The target was an ACT domain-containing protein from Geodermatophilaceae, possibly a single domain of a longer chain.

Target sequence: MSPLPLSPVKLHITAADLPCVQRVLTLLTGRAYSLTRFEAEEAGAGRWRLSIDTMADADGAELLEARLLRLPSVLTVDLDRSTALAGAG

The binder was a nanobody, with three variable loops (CDR1, CDR2 and CDR3) on a framework.

Starting sequence: EVQLVESGGGVVQPGGSLRLSCAASGSILPDALMAWYRQAPGKQRELVALIFGGFITVSADSVKGRFTISRVNAKDTVYLQMNSLRPEDTALYYCYMLQIIDDDDPEYWGQGTLVTVSS

A model of the two together, with the target as the first chain:
């Protein structure tokens, strides 16, 4: 057992439609991720841009990214995991 | 079989407030997405606000700071508190629900409740 340190994770997801936004939320809440921020905004042509803050270790972040990319109607997933004092700027 | 019934629409002066209600009946999942849309005469229907899982909310830019969506899970009711109303908020307001059930994404719409903002 090799516990890895938890770090802040920022997710930026482009969703093709509103049902995709709900699927992302259901995935996150169903797997007990610690959500500290969830924002969604319209991105034109029926698309949605999501900004999500959570905490994960390196393995958890890779698994989360892989699970999100498998969802129907997810267009992009950008995951930034901060390993220091969340690099200012 | 979900049915949505809106209420609370009416005529109000600019700067006034209204609270819309949407009562949902039937088999409703706790994590269903619920929303309010509106359609003004001659315009396309647009999203006003939505709520996920009873606590995460998103509002259209045109109504941020003025409209607040909320949900009471025990009553399967979603509300739209509308403050600082303007004539351009005049529209038919529709309740919307989206559920994810296995491989099906059923969508439900109410019949609409009319809001008129006029002096």
């Amino acid at each position: 057992m090799s516990p890895l340190p938890l770090s802040p994770v920022k997710l930026h997801i482009t969703a093709a439609d509103l049902p995709c936004v709900q699927r992302v939320l259901t995935l996150l809440t169903g797997r007990a991720y610690s959500l500290t921020r969830f924002e969604a905004e319209e991105a034109g042509a029926g698309r949605w841009r999501l900004s999500i803050d959570t905490m994960a270790d390196a393995d958890g972040a890779e698994l989360l990214e892989a699970r999100l990319l498998r969802l129907p109607s997810v267009l992009t997933v950008d995951l930034d995991r901060s390993t220091a004092l969340a690099g200012a700027g | 079989e979900v049915q949505l019934v809106e209420s609370g629409g009416g005529v109000v002066q600019p700067g006034g407030s209204l609270r819309l209600s949407c009562a949902a009946s039937g088999s409703i999942l706790p994590d269903a997405l619920m929303a309010w849309y509106r359609q003004a005469p001659g315009k396309q229907r647009e999203l006003v606000a939505l709520i996920f899982g009873g606590f995460i909310t998103v509002s259209a830019d045109s109504v941020k700071g003025r409209f607040t969506i909320s949900r009471v899970n025990a009553k399967d009711t979603v509300y739209l508190q509308m403050n600082s109303l303007r004539p351009e908020d005049t529209a038919l307001y529709y309740c919307y629900m989206l559920q994810i059930i296995d491989d099906d994404d059923p969508e439900y719409w109410g019949q609409g409740t009319l809001v008129t903002v006029s002096s």

The site on the target comprised a helical stretch from Leu18 to Thr29, the loop residue Leu35, and neighbouring strand residues including Phe38, Ala40 and Trp48. Numbering here runs sequentially along each chain and follows no antibody scheme. All structures and binding outcomes were computed, and none was measured.

Each variant was built from the baseline, the best design up to that point, and compared with it. The first baseline was the starting nanobody, which could not be placed on the target with confidence.

By the model's reckoning, the variant combining Phe52 to Val and Gly53 to Tyr, both in CDR2, was about as good a binder as the baseline. The pair removed an aromatic ring at one position and added one at the next. The binding orientation stayed uncertain, leaving no contacts to interpret, and neither edit was kept.

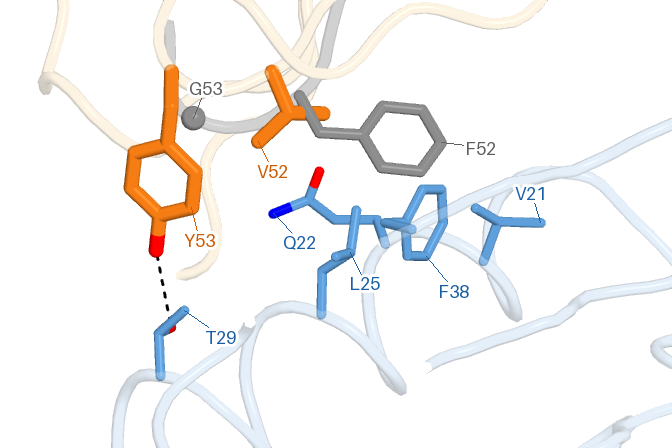
Phe52 to Val and Gly53 to Tyr with target Val21, Gln22, Leu25, Thr29 and Phe38; old side chains are gray, new ones orange and target residues blue. Each close-up shows one of several predicted models, with close polar atoms joined by dashes; some don't hold up in repeat predictions, and the text doesn't count them.

Once Ile100 to Val was introduced in CDR3, the predicted interaction strengthened. The nanobody now took up a defined position, with Val100 against Pro19, Gln22 and Arg23 of the target helix. Valine is branched like isoleucine but one carbon smaller, which may have let the loop settle closer to the helix. This variant became the baseline.

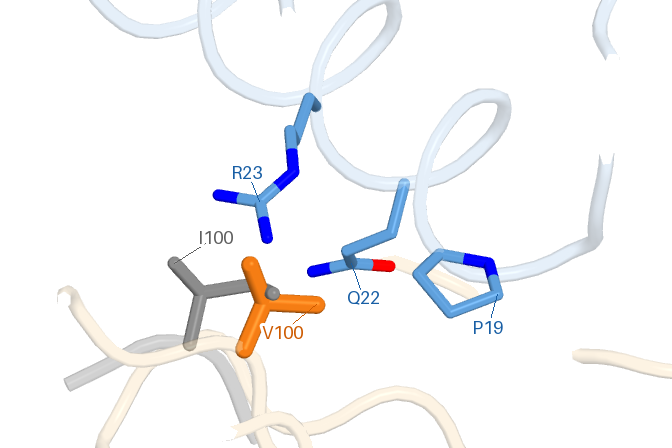
Ile100 to Val with target Pro19, Gln22 and Arg23.

Leu98 to Phe, also in CDR3, was expected to lower affinity sharply. The leucine had rested against target Leu18 and Pro19, whereas the phenylalanine variant had no reliable placement. Both side chains are hydrophobic, so the likely difficulty was fitting a larger, rigid ring into the same space. Leu98 stayed.

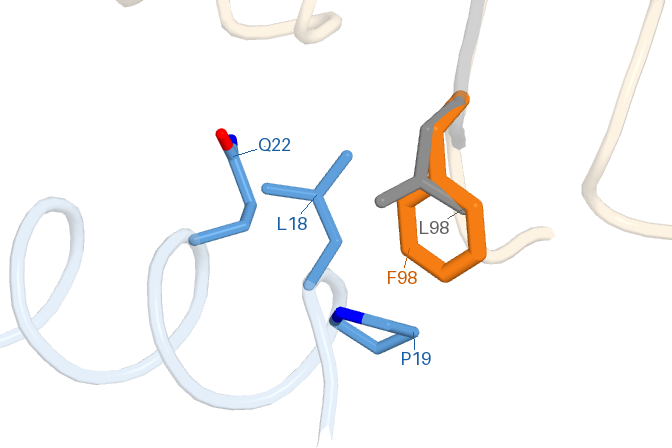
Leu98 to Phe, laid onto the earlier pose, with target Leu18, Pro19 and Gln22.

The binder was next altered in CDR2 by Leu50 to Met and Thr57 to Ile, and its modelled grip tightened. Leu50 had only grazed target Leu18, while the longer, more flexible methionine lay against it. Thr57 had made no consistent contact, but Ile57 met the hydrophobic target residues Leu25 and Phe38 and formed a backbone-to-backbone hydrogen bond with Ala40. Binder Asp31 also gained a hydrogen bond to target Gln22. The credit could not be divided between the edits, and both entered the baseline.

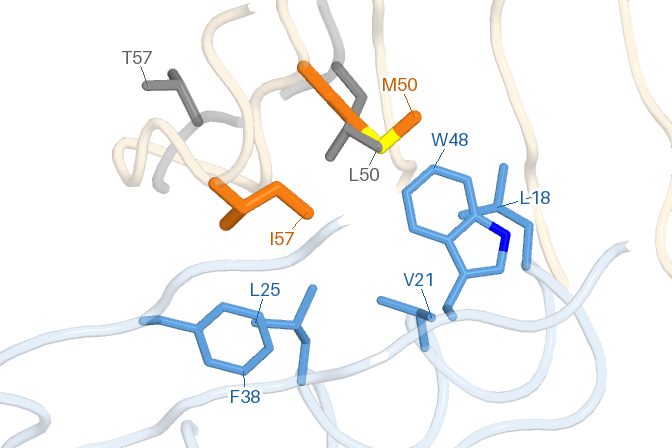
Leu50 to Met and Thr57 to Ile with target Leu18, Val21, Leu25, Phe38 and Trp48.

Bearing Gly54 to Gln in CDR2, the binder was predicted to bind far less strongly. The glycine had made no lasting contact with the target, yet the variant lost its defined position, so contacts did not explain the result. Glycine allows backbone angles that other residues resist, and the loop may have needed that freedom. The edit was dropped.

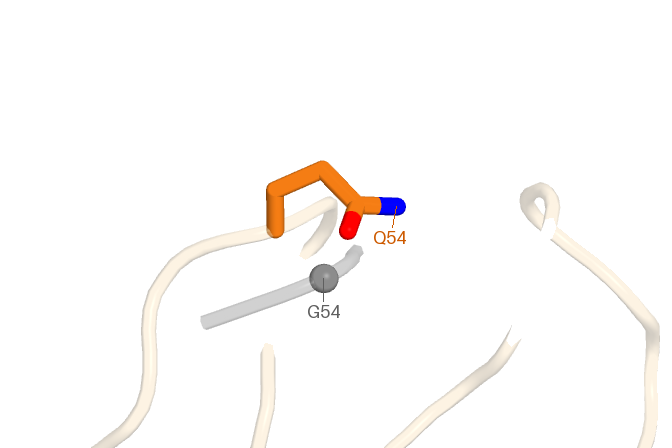
Gly54 to Gln, with no target residue close enough to be drawn.

With Asp31 to Leu in CDR1, the computed grip was much looser than before. The aspartate side chain had hydrogen-bonded to target Gln22 and Thr26. Leucine retained a backbone hydrogen bond to Gln22 and touched Thr29, but its side chain could form no such bonds, and binder Ile57 lost contact with target Leu25. A nonpolar contact was apparently poor compensation on this polar part of the helix. Asp31 was retained.

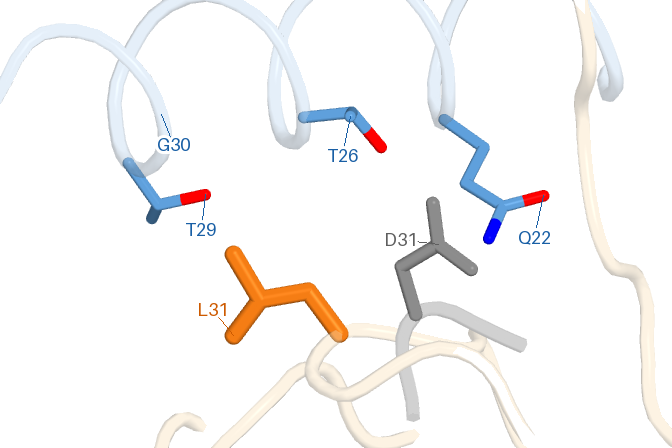
Asp31 to Leu with target Gln22, Thr26, Thr29 and Gly30.

The variant pairing Phe52 to Val with Ile57 to Thr in CDR2 was, by the model's reckoning, a far weaker binder than the baseline. Phe52 had covered target Leu25 and Thr29, and Ile57 had joined Leu25, Phe38 and Ala40. With both replaced, no dependable binding orientation remained. Each edit took hydrophobic surface away from around Leu25, a plausible cause, though their shares could not be separated. Both were discarded.

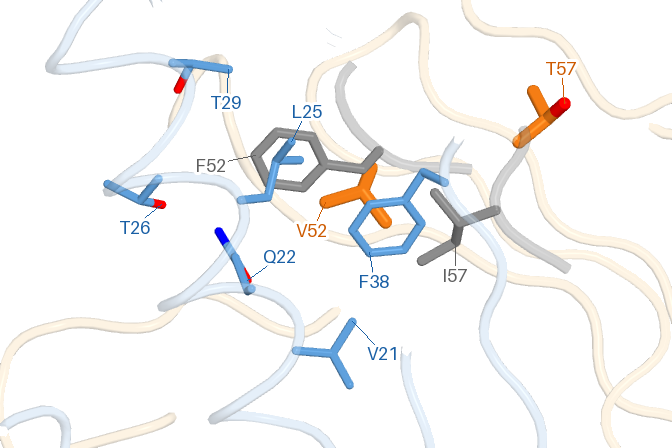
Phe52 to Val and Ile57 to Thr with target Val21, Gln22, Leu25, Thr26, Thr29 and Phe38.

Once Val58 to Ile was introduced in CDR2, the predicted interaction weakened. Both side chains lay against target Ala40, so the contacts offered no clear explanation. The extra carbon found no new partner and may have been slightly awkward beside the strand. Val58 remained.

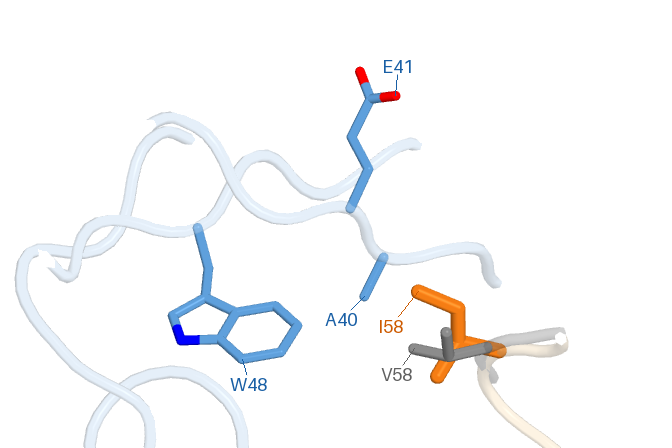
Val58 to Ile with target Ala40, Glu41 and Trp48.

Leu98 to Gly in CDR3 was expected to lower affinity greatly. It removed the side chain that had covered target Leu18 and Pro19, and the binder could no longer be placed reliably. Taken with the phenylalanine result, this suggested a space that needed filling but had little room to spare. The baseline kept its leucine.

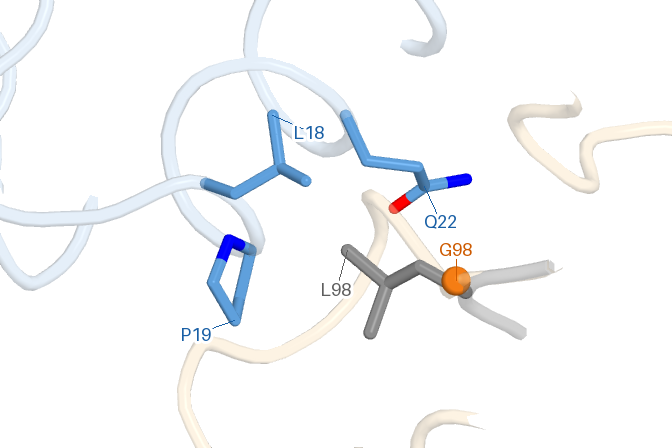
Leu98 to Gly, laid onto the earlier pose, with target Leu18, Pro19 and Gln22.

The binder was altered by Ile56 to Asn in CDR2, and its modelled grip loosened markedly. Ile56 had only brushed target Phe38, so that contact alone hardly accounted for the variant's lack of a settled position. A polar amide may have suited these hydrophobic surroundings poorly, or disturbed the loop next to Ile57. The edit was not adopted.

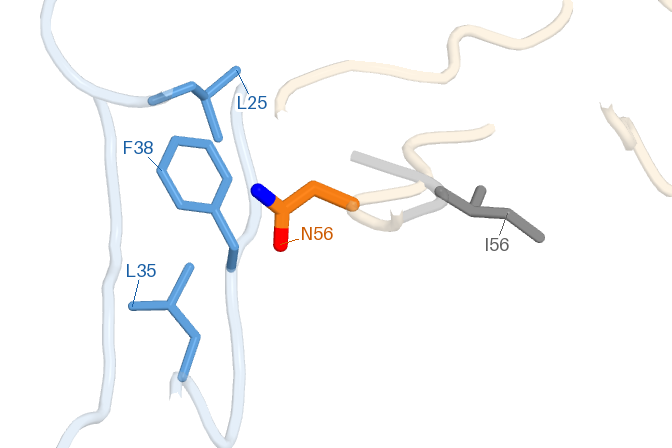
Ile56 to Asn, laid onto the earlier pose, with target Leu25, Leu35 and Phe38.

Bearing Met50 to Tyr in CDR2, the binder was predicted to bind much less strongly. Methionine had fitted against target Leu18, while the tyrosine variant's placement was uncertain. Leucine and methionine had both been accommodated here, which suggested that a broad ring with a polar hydroxyl was too much for the space. Met50 stayed.

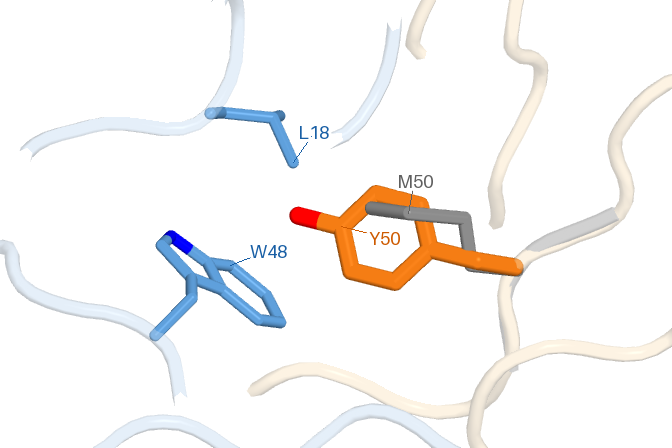
Met50 to Tyr, laid onto the earlier pose, with target Leu18 and Trp48.

With Asp105 to Thr in CDR3, the computed grip was tighter than before. The aspartate had touched target Pro19 and formed a salt bridge with Arg23. Threonine kept the Pro19 contact and gave up the salt bridge, while binder Asp102 gained a backbone hydrogen bond to Arg23. Exposed salt bridges often contribute little because water competes for both charges, and releasing the arginine may have allowed a better arrangement of the loop. Thr105 joined the baseline.

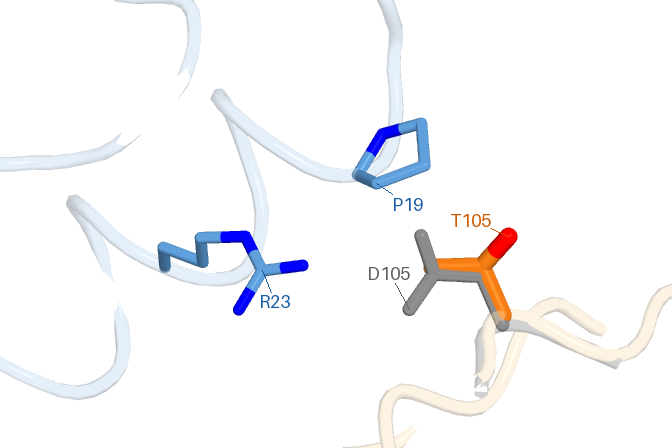
Asp105 to Thr with target Pro19 and Arg23.

By the model's reckoning, the Val100 to Gly variant in CDR3 was a far weaker binder than the baseline. Valine's contacts with target Pro19, Gln22 and Arg23 gave way to backbone hydrogen bonds from binder Gly100 and Leu98 to Gln22. Meanwhile, binder Asp31 lost its side-chain bonds to Gln22 and Thr26, and Asp102 lost its bond to Arg23. The valine thus seemed to hold the surrounding polar network in position, and it was kept.

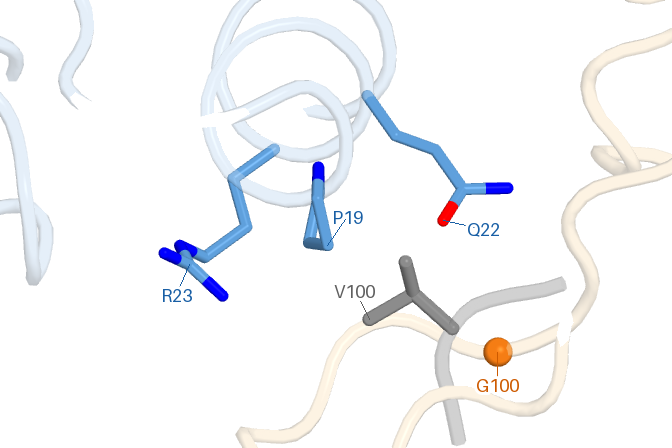
Val100 to Gly with target Pro19, Gln22 and Arg23.

Once Leu98 to Ile and Thr105 to Glu were introduced together in CDR3, the predicted interaction weakened greatly. Isoleucine, which branches nearer the backbone than leucine, lost target Leu18 and scarcely reached Pro19. Glu105 kept the Pro19 contact and restored a salt bridge to Arg23, but the backbone bond from binder Asp102 to that arginine disappeared. Either edit could have been responsible, although both acidic residues tried at 105 had now paired with Arg23 in designs lacking the Asp102 bond. Neither was carried forward.

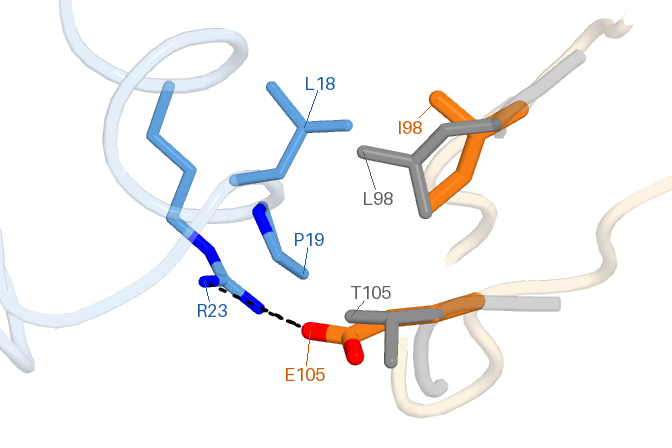
Leu98 to Ile and Thr105 to Glu with target Leu18, Pro19 and Arg23.

Phe55 to Asn in CDR2 was expected to lower affinity steeply. The ring had made only a glancing contact with target Leu35, and asparagine made no consistent contact. The larger loss came two residues away, where binder Ile57 gave up Leu25, Phe38 and its backbone bond with Ala40. Phe55 therefore probably helped to position the loop, and it stayed.

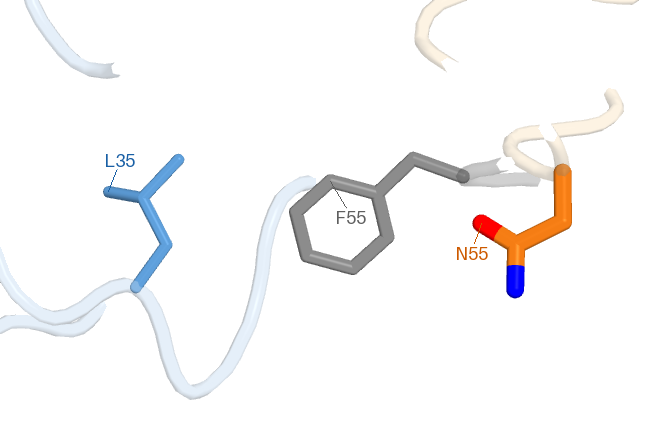
Phe55 to Asn with target Leu35.

The binder was altered by Leu33 to Phe in CDR1 and Val58 to Pro in CDR2, and its modelled grip became far looser. Leu33 had sat against target Leu18 and Gln22, and Val58 against Ala40, but the variant had no trustworthy placement. The ring may have crowded the helix, or proline may have distorted the backbone beside the bond from Ile57 to Ala40. The pair did not distinguish these possibilities and was set aside.

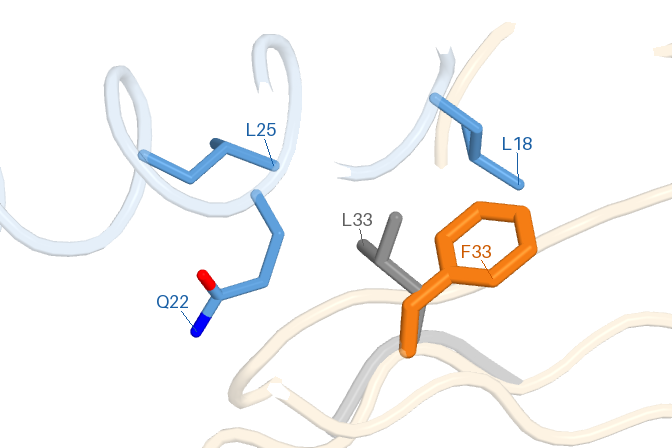
Leu33 to Phe, laid onto the earlier pose, with target Leu18, Gln22 and Leu25.

Bearing Val100 to Glu in CDR3, the binder was predicted to bind far less strongly. Glutamate lost valine's contact with target Pro19 and only skimmed Gln22 and Arg23, forming no salt bridge despite its charge. Binder Leu98 gained contact with Gln22, but Asp102 lost its bond to Arg23. Alongside isoleucine and glycine, this pointed to a need for a compact, nonpolar side chain, and Val100 remained.

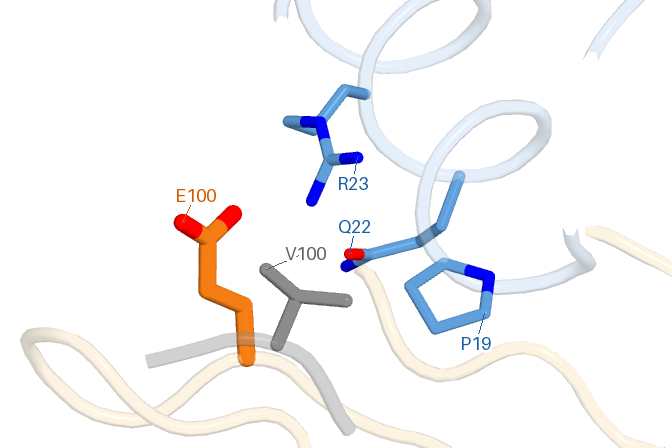
Val100 to Glu with target Pro19, Gln22 and Arg23.

The best design overall carried Leu50 to Met, Thr57 to Ile, Ile100 to Val and Asp105 to Thr. It was predicted to bind far better than the starting nanobody, with moderate confidence in the modelled interface.

Final sequence: EVQLVESGGGVVQPGGSLRLSCAASGSILPDALMAWYRQAPGKQRELVAMIFGGFIIVSADSVKGRFTISRVNAKDTVYLQMNSLRPEDTALYYCYMLQVIDDDTPEYWGQGTLVTVSS

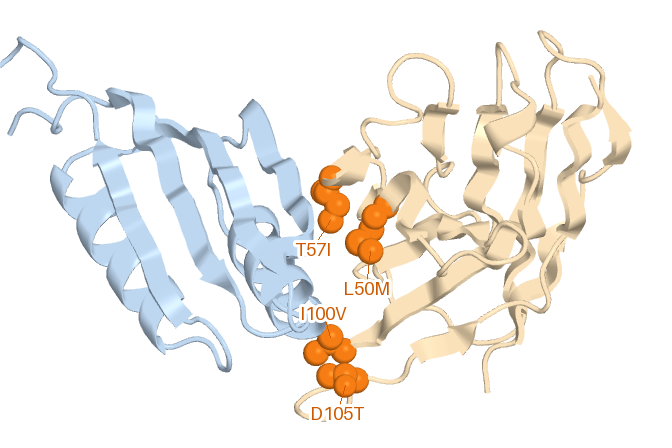
The final complex, with the target pale blue, the binder pale orange and side chains that differ from the start as orange spheres.

The predictions favored closely sized hydrophobic side chains along the target helix. Binder Leu33, Met50, Tyr96 and Leu98 surrounded target Leu18, while Leu98, Val100 and Thr105 covered Pro19. Binder Phe52 and Ile57 shared target Leu25, and Ile57 and Val58 reached the strand at Phe38 and Ala40. Framework Leu47 met target Trp48, although this contact and that of Tyr96 were never tested by an edit.

For the polar target residues, the predictions favored hydrogen bonds: an aspartate at binder position 31 for Gln22 and Thr26, and the backbone of Asp102 for Arg23, with a small neutral residue at 105. They also favored keeping Gly54, Phe55 and Ile56 in CDR2, despite their scant direct contact. The changes to avoid, on these predictions, were aromatic rings at 50 or 98, glycine at 98 or 100, extra bulk at 58 or 100, polar amides at 54 to 56, leucine at 31, and acidic side chains at 100 or 105, however inviting the nearby arginine looked.